Q: The target is the copper chaperone CopZ: MKQQFSIEGMSCNHCAARVEETVSALDGVQKVKVNLKKANGTVKFDETKVQSEKICQAINGLGYKAEVI

The starting antibody Fv, with heavy (HC) and light (LC) chains each numbered sequentially, is: VH: EVKLVESGGGLVQPGGSLSLSCAASGFTFSKHYMTWVRQPPGKALEWLALILSKKEKETTEYSASVKGRFTISRDNSQSILYLQMNALRAEDSATYYCTRPLGHTYYMLYWGQGTTLTVSS VL: DIQMTQSPASLSVSVGETVTITCRATKNIYYGLAWYQQKQGRSPQLLVYAANNLADGVPSRFSGSGSGTQFSLRINSLQSEDFGNYYCQHGLGFPLTFGGGTKLEIK

Co-folded model of the target and the binder:
């Protein structure tokens, strides 16, 4: 499954890398790409192992605000 | 068990230099961010510096209060964090804590016991 | 830079009471706020991260809330071991900044 997320609060490429690393560590996540300028990210994942809510929770745990779009 | 032990504190004259060390154990040191935080006697906590993981090329960040005077560095082979402090002032007198953030956050999960620096004439 | 203002500066309360400590940021920090406890003569300890997540091993009587610029730490049914200093900290980006602290004293 492939899903796009809005991600508010990122201010630099280092922030984008943190999101990518954190989301990539979740079991079931296959691919992550964060776009700093557009304030979004695209995640490819196995929906039998992880849901979009858990991906948002992981991003919010960094202090950002993530929502499915 | 994660353990952080700071050392190198002491008494220094104004304008002097001192290097602090933090010995880390119980985790893969090179994979983690590390920070220094200080606390003057009876005062609030103040973040000083952060150094990223080996994978993130150990990029550093400094508070304005120490930028240009203090240098954070790490030896990943020995699992030691350093803080080189130059041009010391009386307001640098504090307990200095070595900390490791939670995951890829900037929230300080593990703290050492602290080492005390006094800058006085 | 983002400044953090804690309120109150000190509190005198009894065991069993419920207290709320607040922290205000000068700019929107979304969920980028942590709370720390520091007992006299001890190192700080992380209580809450990302506004409302309890750190491992922290008793459930502690809770964090808020987002944006206004945040609270609530301690239900205070215990004798809860007295000490409390700090909020902005952790969204650099520089990282702490609040001035709140001293929680036994009445």
């Amino acid at each position: 499954m492939k899903q796009q997320f809005s991600i508010e609060g990122m201010s630099c490429n280092h922030c984008a890398a943190r999101v990518e690393e954190t989301v990539s560590a979740l079991d079931g996540v296959q691919k992550v790409k964060v776009n700093l300028k557009k304030a979004n990210g695209t995640v490819k994942f196995d929906e039998t192992k992880v849901q979009s809510e858990k991906i948002c929770q992981a991003i919010n745990g960094l202090g950002y605000k993530a929502e499915v779009i | 068990e994660v353990k952080l032990v700071e050392s190198g504190g002491g008494l220094v004259q104004p304008g002097g230099s001192l290097s602090l060390s933090c010995a880390a154990s119980g985790f893969t040191f090179s994979k983690h961010y590390m920070t220094w935080v200080r606390q003057p006697p009876g005062k609030a906590l103040e973040w000083l510096a952060l150094i990223l993981s080996k994978k993130e090329k150990e990029t550093t960040e400094y508070s304005a209060s120490v930028k240009g005077r203090f240098t954070i560095s790490r030896d990943n082979s020995q699992s030691i964090l350093y803080l080189q402090m130059n041009a010391l002032r009386a307001e640098d007198s504090a307990t200095y804590y070595c900390t490791r953030p939670l995951g890829h956050t900037y929230y300080m999960l593990y703290w050492g016991q602290g080492t005390t620096l006094t800058v006085s004439s | 830079d983002i400044q953090m203002t804690q309120s109150p500066a000190s509190l005198s309360v009894s065991v069993g009471e419920t207290v709320t400590i607040t922290c205000r940021a000068t700019k929107n920090i979304y969920y980028g706020l942590a709370w720390y406890q520091q007992k006299q003569g001890r190192s700080p300890q992380l209580l809450v991260y990302a506004a409302n997540n309890l750190a491992d091993g922290v008793p459930s009587r502690f809770s964090g809330s808020g987002s944006g610029t206004q945040f609270s730490l609530r301690i239900n049914s205070l215990q004798s071991e809860d007295f000490g200093n409390y700090y909020c900290q902005h952790g969204l980006g650099f520089p990282l900044t702490f609040g001035g602290g709140t001293k929680l004293e036994i009445k």

A: All structures and outcomes here are computed rather than measured, with each effect drawn from comparing predicted interfaces.

Q: With the starting design as the reference, what does LC tyrosine 31 to glutamine do?

A: Predicted binding is reduced. LC Tyr31 lies against target Asn60, Gly63 and Lys65, and forms a backbone-to-backbone hydrogen bond with Gly63. The glutamine design cannot be placed reliably, so its contacts are unknown.

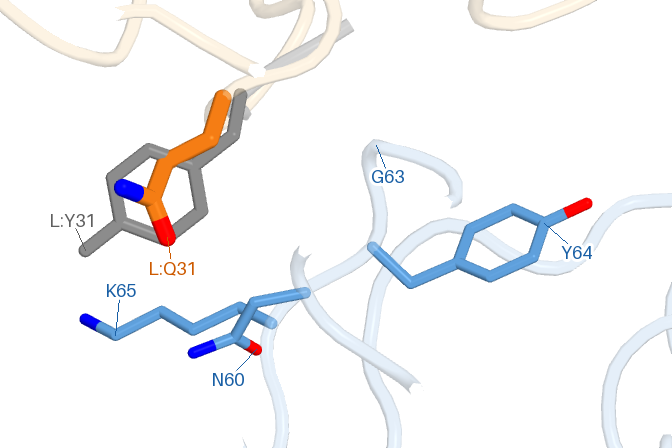
LC tyrosine 31 to glutamine near target Asn60, Gly63 and Lys65, with the old side chain gray, the new orange and target residues blue. Each close-up shows one of several predicted models, with close polar atoms joined by dashes; the text counts only contacts that most of the models share.

Q: And LC tyrosine 31 to threonine?

A: This design is predicted to bind far worse, again with an uncertain placement. Both polar replacements lack the broad ring, which may support the backbone pairing.

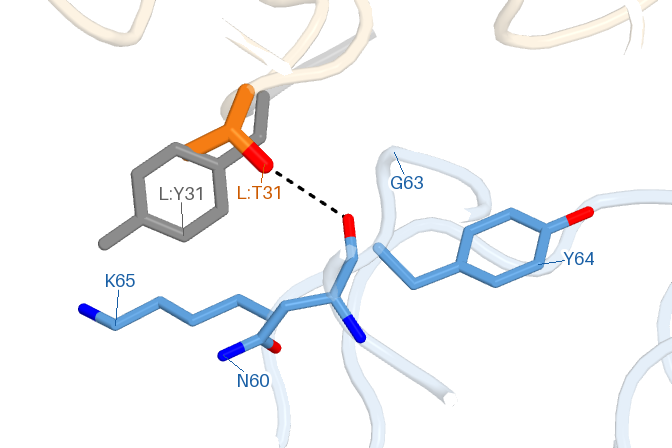
LC tyrosine 31 to threonine near target Asn60, Gly63 and Lys65.

Q: What about HC histidine 104 to asparagine with HC tyrosine 106 to leucine?

A: Predicted binding is improved, and this becomes the reference. HC Asn104 keeps the backbone hydrogen bond to target Arg18 and rests against that residue instead of Glu21. HC Leu106 stays against Arg18 but gives up tyrosine's hydrogen bond to target His14. HC Tyr33 joins them at Arg18, while HC Lys55 loses its salt bridge to Glu21. Closer enclosure of the arginine may help, though neither mutation can be credited alone.

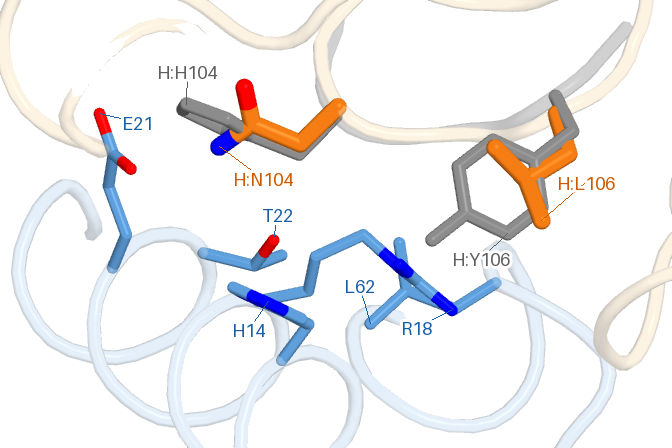
HC histidine 104 to asparagine and tyrosine 106 to leucine near target His14, Arg18 and Glu21.

Q: How does LC glycine 32 to aspartate fare?

A: It is much less likely to bind, by the model. LC Gly32 hydrogen-bonds backbone to backbone with target Gly63, an approach that probably leaves little room for a side chain. No dependable arrangement emerges with aspartate.

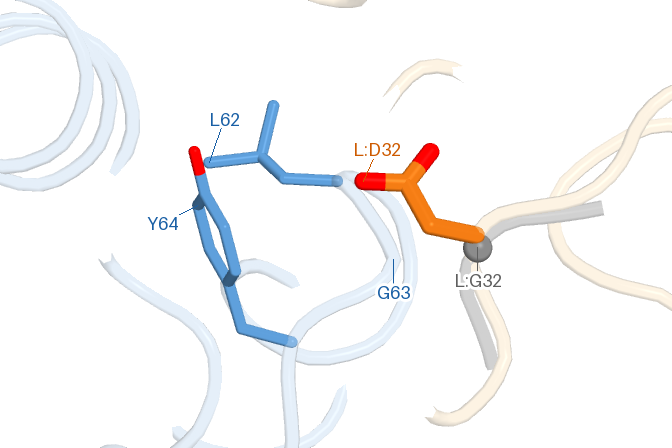
LC glycine 32 to aspartate near target Leu62, Gly63 and Tyr64.

Q: What happens with HC leucine 106 to phenylalanine?

A: It is predicted to destabilize the complex. Both side chains lie against target Arg18, and HC Asn104 even gains a hydrogen bond to that residue's backbone, so the contacts do not explain the loss.

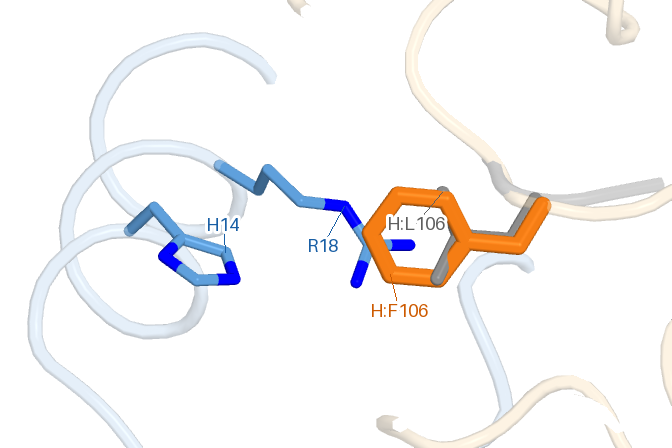
HC leucine 106 to phenylalanine near target His14 and Arg18.

Q: And LC glycine 32 to methionine with LC tyrosine 49 to leucine?

A: Predicted binding is greatly reduced, and the model cannot settle on a placement. In the reference, the framework residue LC Tyr49 only grazes target Gly61. Crowding at LC 32 would fit the aspartate result, but the two mutations cannot be separated.

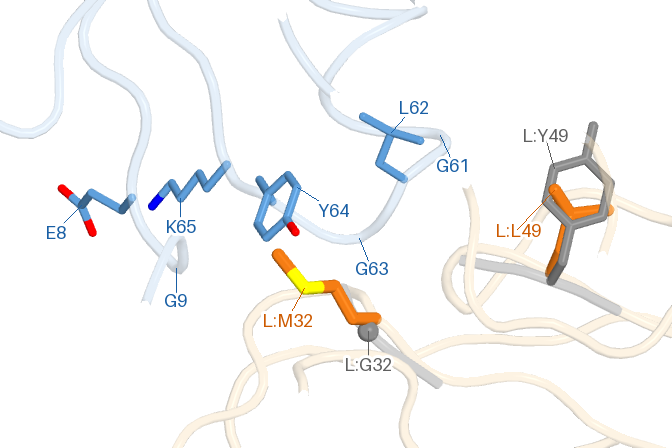
LC glycine 32 to methionine and tyrosine 49 to leucine, laid onto the reference pose near target Gly61 and Gly63.

Q: What does LC asparagine 53 to arginine do?

A: It is predicted to stabilize the complex and is carried into the reference. LC Asn53 has no consistent target contact, whereas arginine hydrogen-bonds to the backbone of target Gln57 and lies against Gly61. Its length and hydrogen-donating tip probably let it reach this helix.

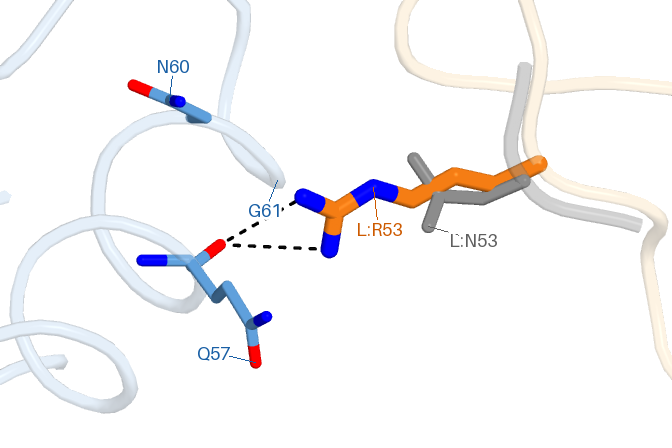
LC asparagine 53 to arginine near target Gln57, Asn60 and Gly61.

Q: And LC arginine 53 to leucine?

A: The design is predicted to bind much worse. Leucine cannot make the hydrogen bond to target Gln57 and only brushes Gly61, which suggests that reach and a donor both matter. LC Leu92 also loses its backbone hydrogen bond to target Tyr64.

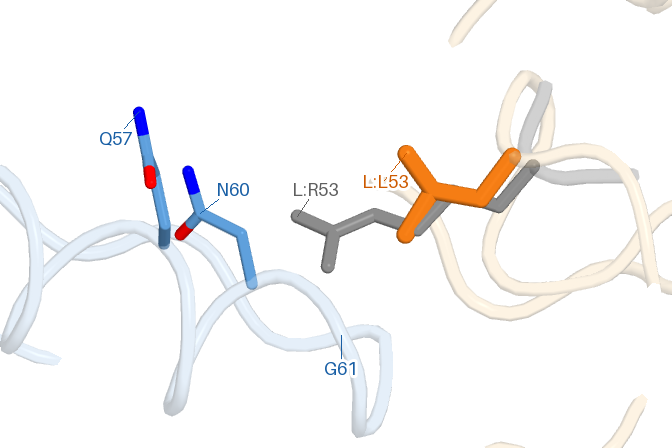
LC arginine 53 to leucine near target Gln57, Asn60 and Gly61.

Q: How does HC leucine 106 to phenylalanine fare with LC Arg53 in place?

A: Here predicted binding is sharply reduced. The ring still meets target Arg18, but LC Leu92 loses its backbone hydrogen bonds to target Arg18 and Tyr64. The bulkier side chain may unsettle the neighboring loop.

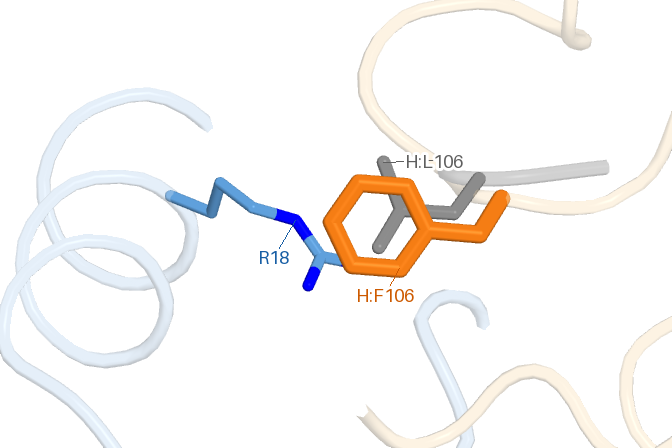
HC leucine 106 to phenylalanine beside target Arg18.

Q: What about HC leucine 52 to methionine with HC tyrosine 107 to phenylalanine?

A: The pair is predicted to bind better and becomes the reference. HC Met52 rests against target His14, as leucine does. HC Phe107 gives up tyrosine's hydrogen bond to the backbone of target Leu62 and only skims Gly61 and Leu62. HC Asn104 gains contact with target Arg18, while LC Leu92 loses its hydrogen bond there. These contacts do not clearly explain the gain.

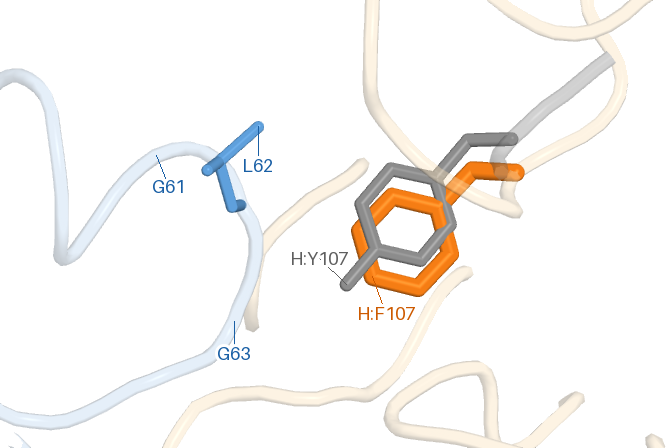
HC tyrosine 107 to phenylalanine near target Gly61, Leu62 and Gly63.

Q: And LC tyrosine 31 to leucine with LC glycine 91 to leucine?

A: By the model, this design is less likely to bind. LC Leu31 keeps the backbone pairing and the contacts with target Asn60 and Gly63, but misses Lys65. LC Leu91 loses glycine's faint contact with target Leu62. The result fits a preference for tyrosine at LC 31, though either mutation could be responsible.

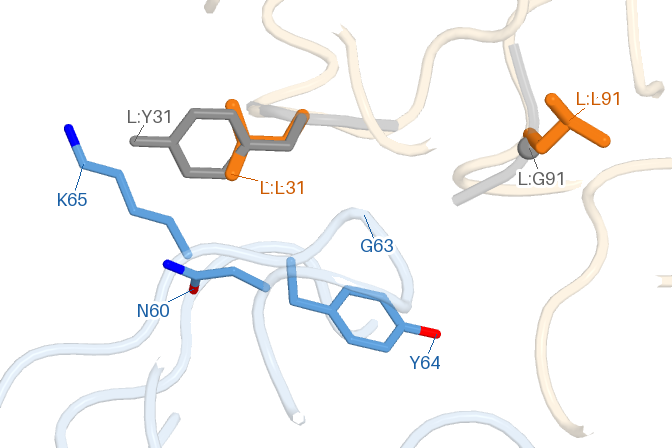
LC tyrosine 31 to leucine and glycine 91 to leucine near target Asn60, Gly63 and Lys65.

Q: What do LC tyrosine 49 to lysine and LC glycine 93 to leucine do together?

A: They are predicted to destabilize the complex strongly. LC Lys49 loses tyrosine's light contact with target Gly61, and LC Leu93, like glycine, only grazes target Ser11. LC Arg53 comes away from Gly61 and LC Leu92 from target Gly63, so the harm may be indirect.

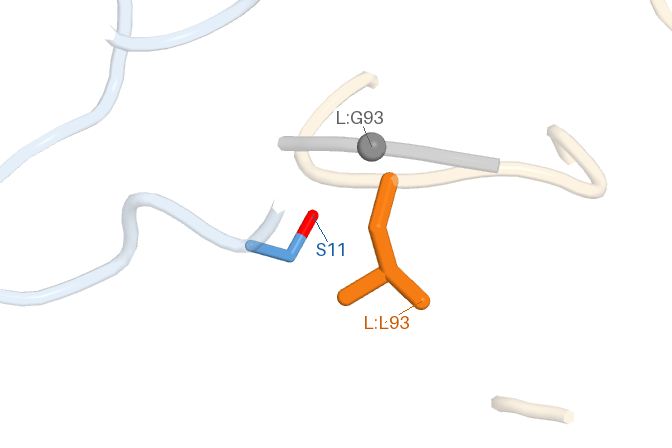
LC glycine 93 to leucine beside target Ser11.

Q: And HC phenylalanine 107 to glutamate?

A: Predicted binding is heavily reduced. Glutamate loses the ring's slight contact with target Gly61 and Leu62, and LC Leu92 loses its contact with target Gly63 and hydrogen bond to Tyr64. A charge probably suits this nonpolar patch less than either aromatic ring.

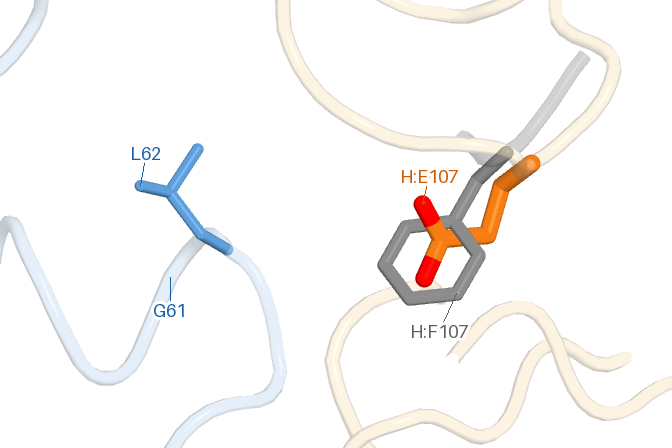
HC phenylalanine 107 to glutamate near target Gly61 and Leu62.

Q: What happens with HC methionine 52 to threonine?

A: Predicted binding is essentially unchanged, and the reference keeps methionine. Threonine also lies against target His14, while HC Thr59 gains a hydrogen bond to His14 and LC Leu92 one to target Arg18. The position appears tolerant.

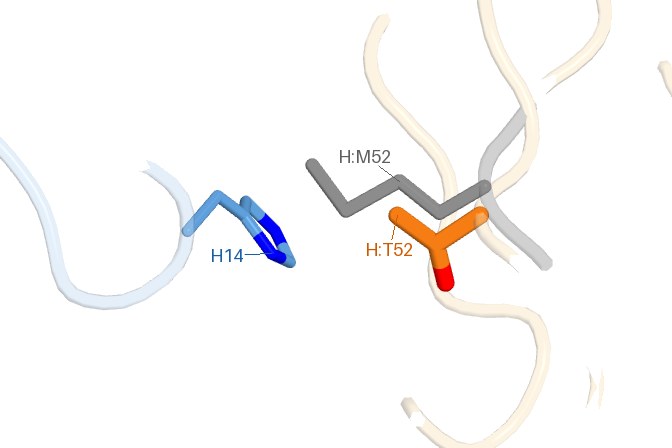
HC methionine 52 to threonine beside target His14.

Q: And HC leucine 106 to lysine?

A: The model makes this far less likely to bind. Lysine leaves target Arg18 and only brushes Cys15 and Tyr64, the binder shifts, and LC Leu92 loses its hydrogen bond to Tyr64. Repulsion between lysine and arginine is a plausible cause.

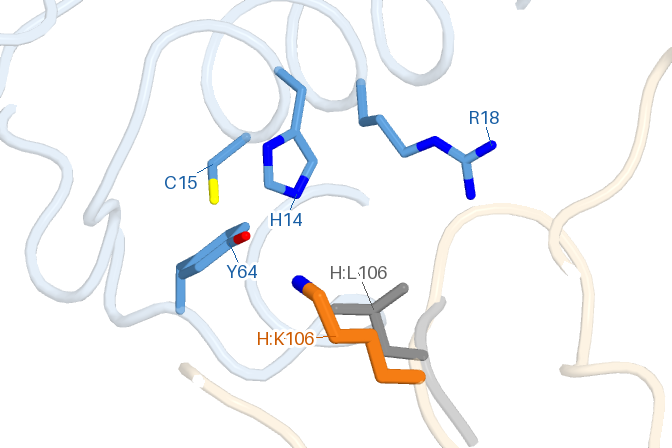
HC leucine 106 to lysine near target Cys15, Arg18 and Tyr64.

Q: What about HC threonine 59 to leucine with HC threonine 105 to aspartate?

A: This pair is predicted to bind far worse. HC Leu59 makes fuller contact with target His14, and HC Asp105 stays against target Leu62, but LC Leu92 comes off target Gly63. Placing a charge against leucine may be costly, although that mutation is not isolated.

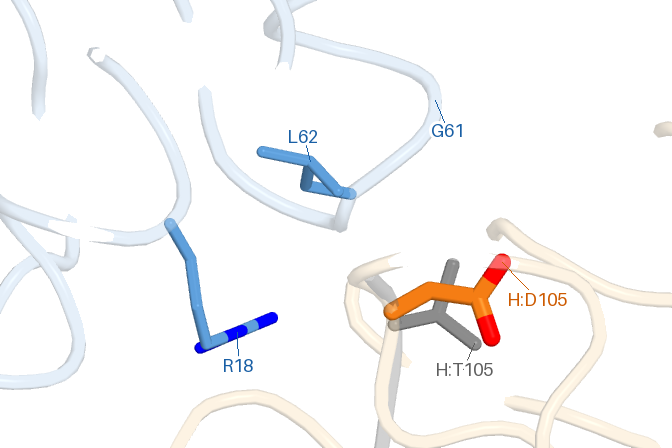
HC threonine 105 to aspartate near target Arg18, Gly61 and Leu62.

Q: And HC asparagine 104 to tryptophan with LC leucine 92 to tryptophan?

A: Predicted binding is greatly reduced. HC Trp104 keeps the backbone hydrogen bond to target Arg18 and spreads over Glu21 and Thr22, but loses asparagine's hydrogen bond to Thr22. LC Trp92 hydrogen-bonds to the backbone of target Gly9 and meets Ser11, leaving Gly63 and Tyr64. These losses seem to outweigh the new contacts, including a restored salt bridge between HC Lys55 and Glu21.

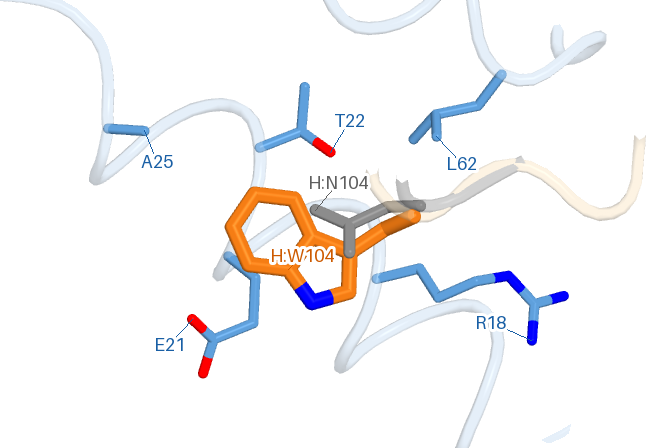
HC asparagine 104 to tryptophan near target Arg18, Glu21 and Thr22.

Q: Which design is best overall?

A: The reference with HC Met52, Asn104, Leu106 and Phe107 and LC Arg53 is predicted to bind far better than the start, with a confidently modelled interface: VH: EVKLVESGGGLVQPGGSLSLSCAASGFTFSKHYMTWVRQPPGKALEWLALIMSKKEKETTEYSASVKGRFTISRDNSQSILYLQMNALRAEDSATYYCTRPLGNTLFMLYWGQGTTLTVSS VL: DIQMTQSPASLSVSVGETVTITCRATKNIYYGLAWYQQKQGRSPQLLVYAANRLADGVPSRFSGSGSGTQFSLRINSLQSEDFGNYYCQHGLGFPLTFGGGTKLEIK

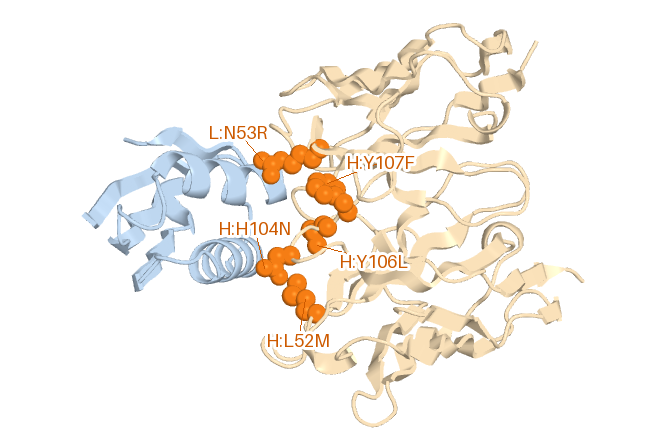
The final complex, with the target pale blue, the binder pale orange and the changed side chains as orange spheres.

Q: What does this target want from a binder?

A: Along target residues Gln57 to Lys65, the predictions favor close backbone pairing with Gly63, supported by tyrosine at LC 31 and glycine at LC 32. They also favor a long hydrogen-bond donor, arginine, at LC 53, with LC Leu92 kept against target Gly63 and Tyr64.

Around target Arg18, they favor compact, uncharged side chains, HC Asn104 and Leu106, alongside HC Tyr33. Near target Leu62, the best design has HC Thr105 and an aromatic ring at HC 107, while HC 52 tolerates some variety against target His14.

The predictions argue against any side chain at LC 32, small polar residues at LC 31, phenylalanine or lysine at HC 106, and acidic residues near target Leu62.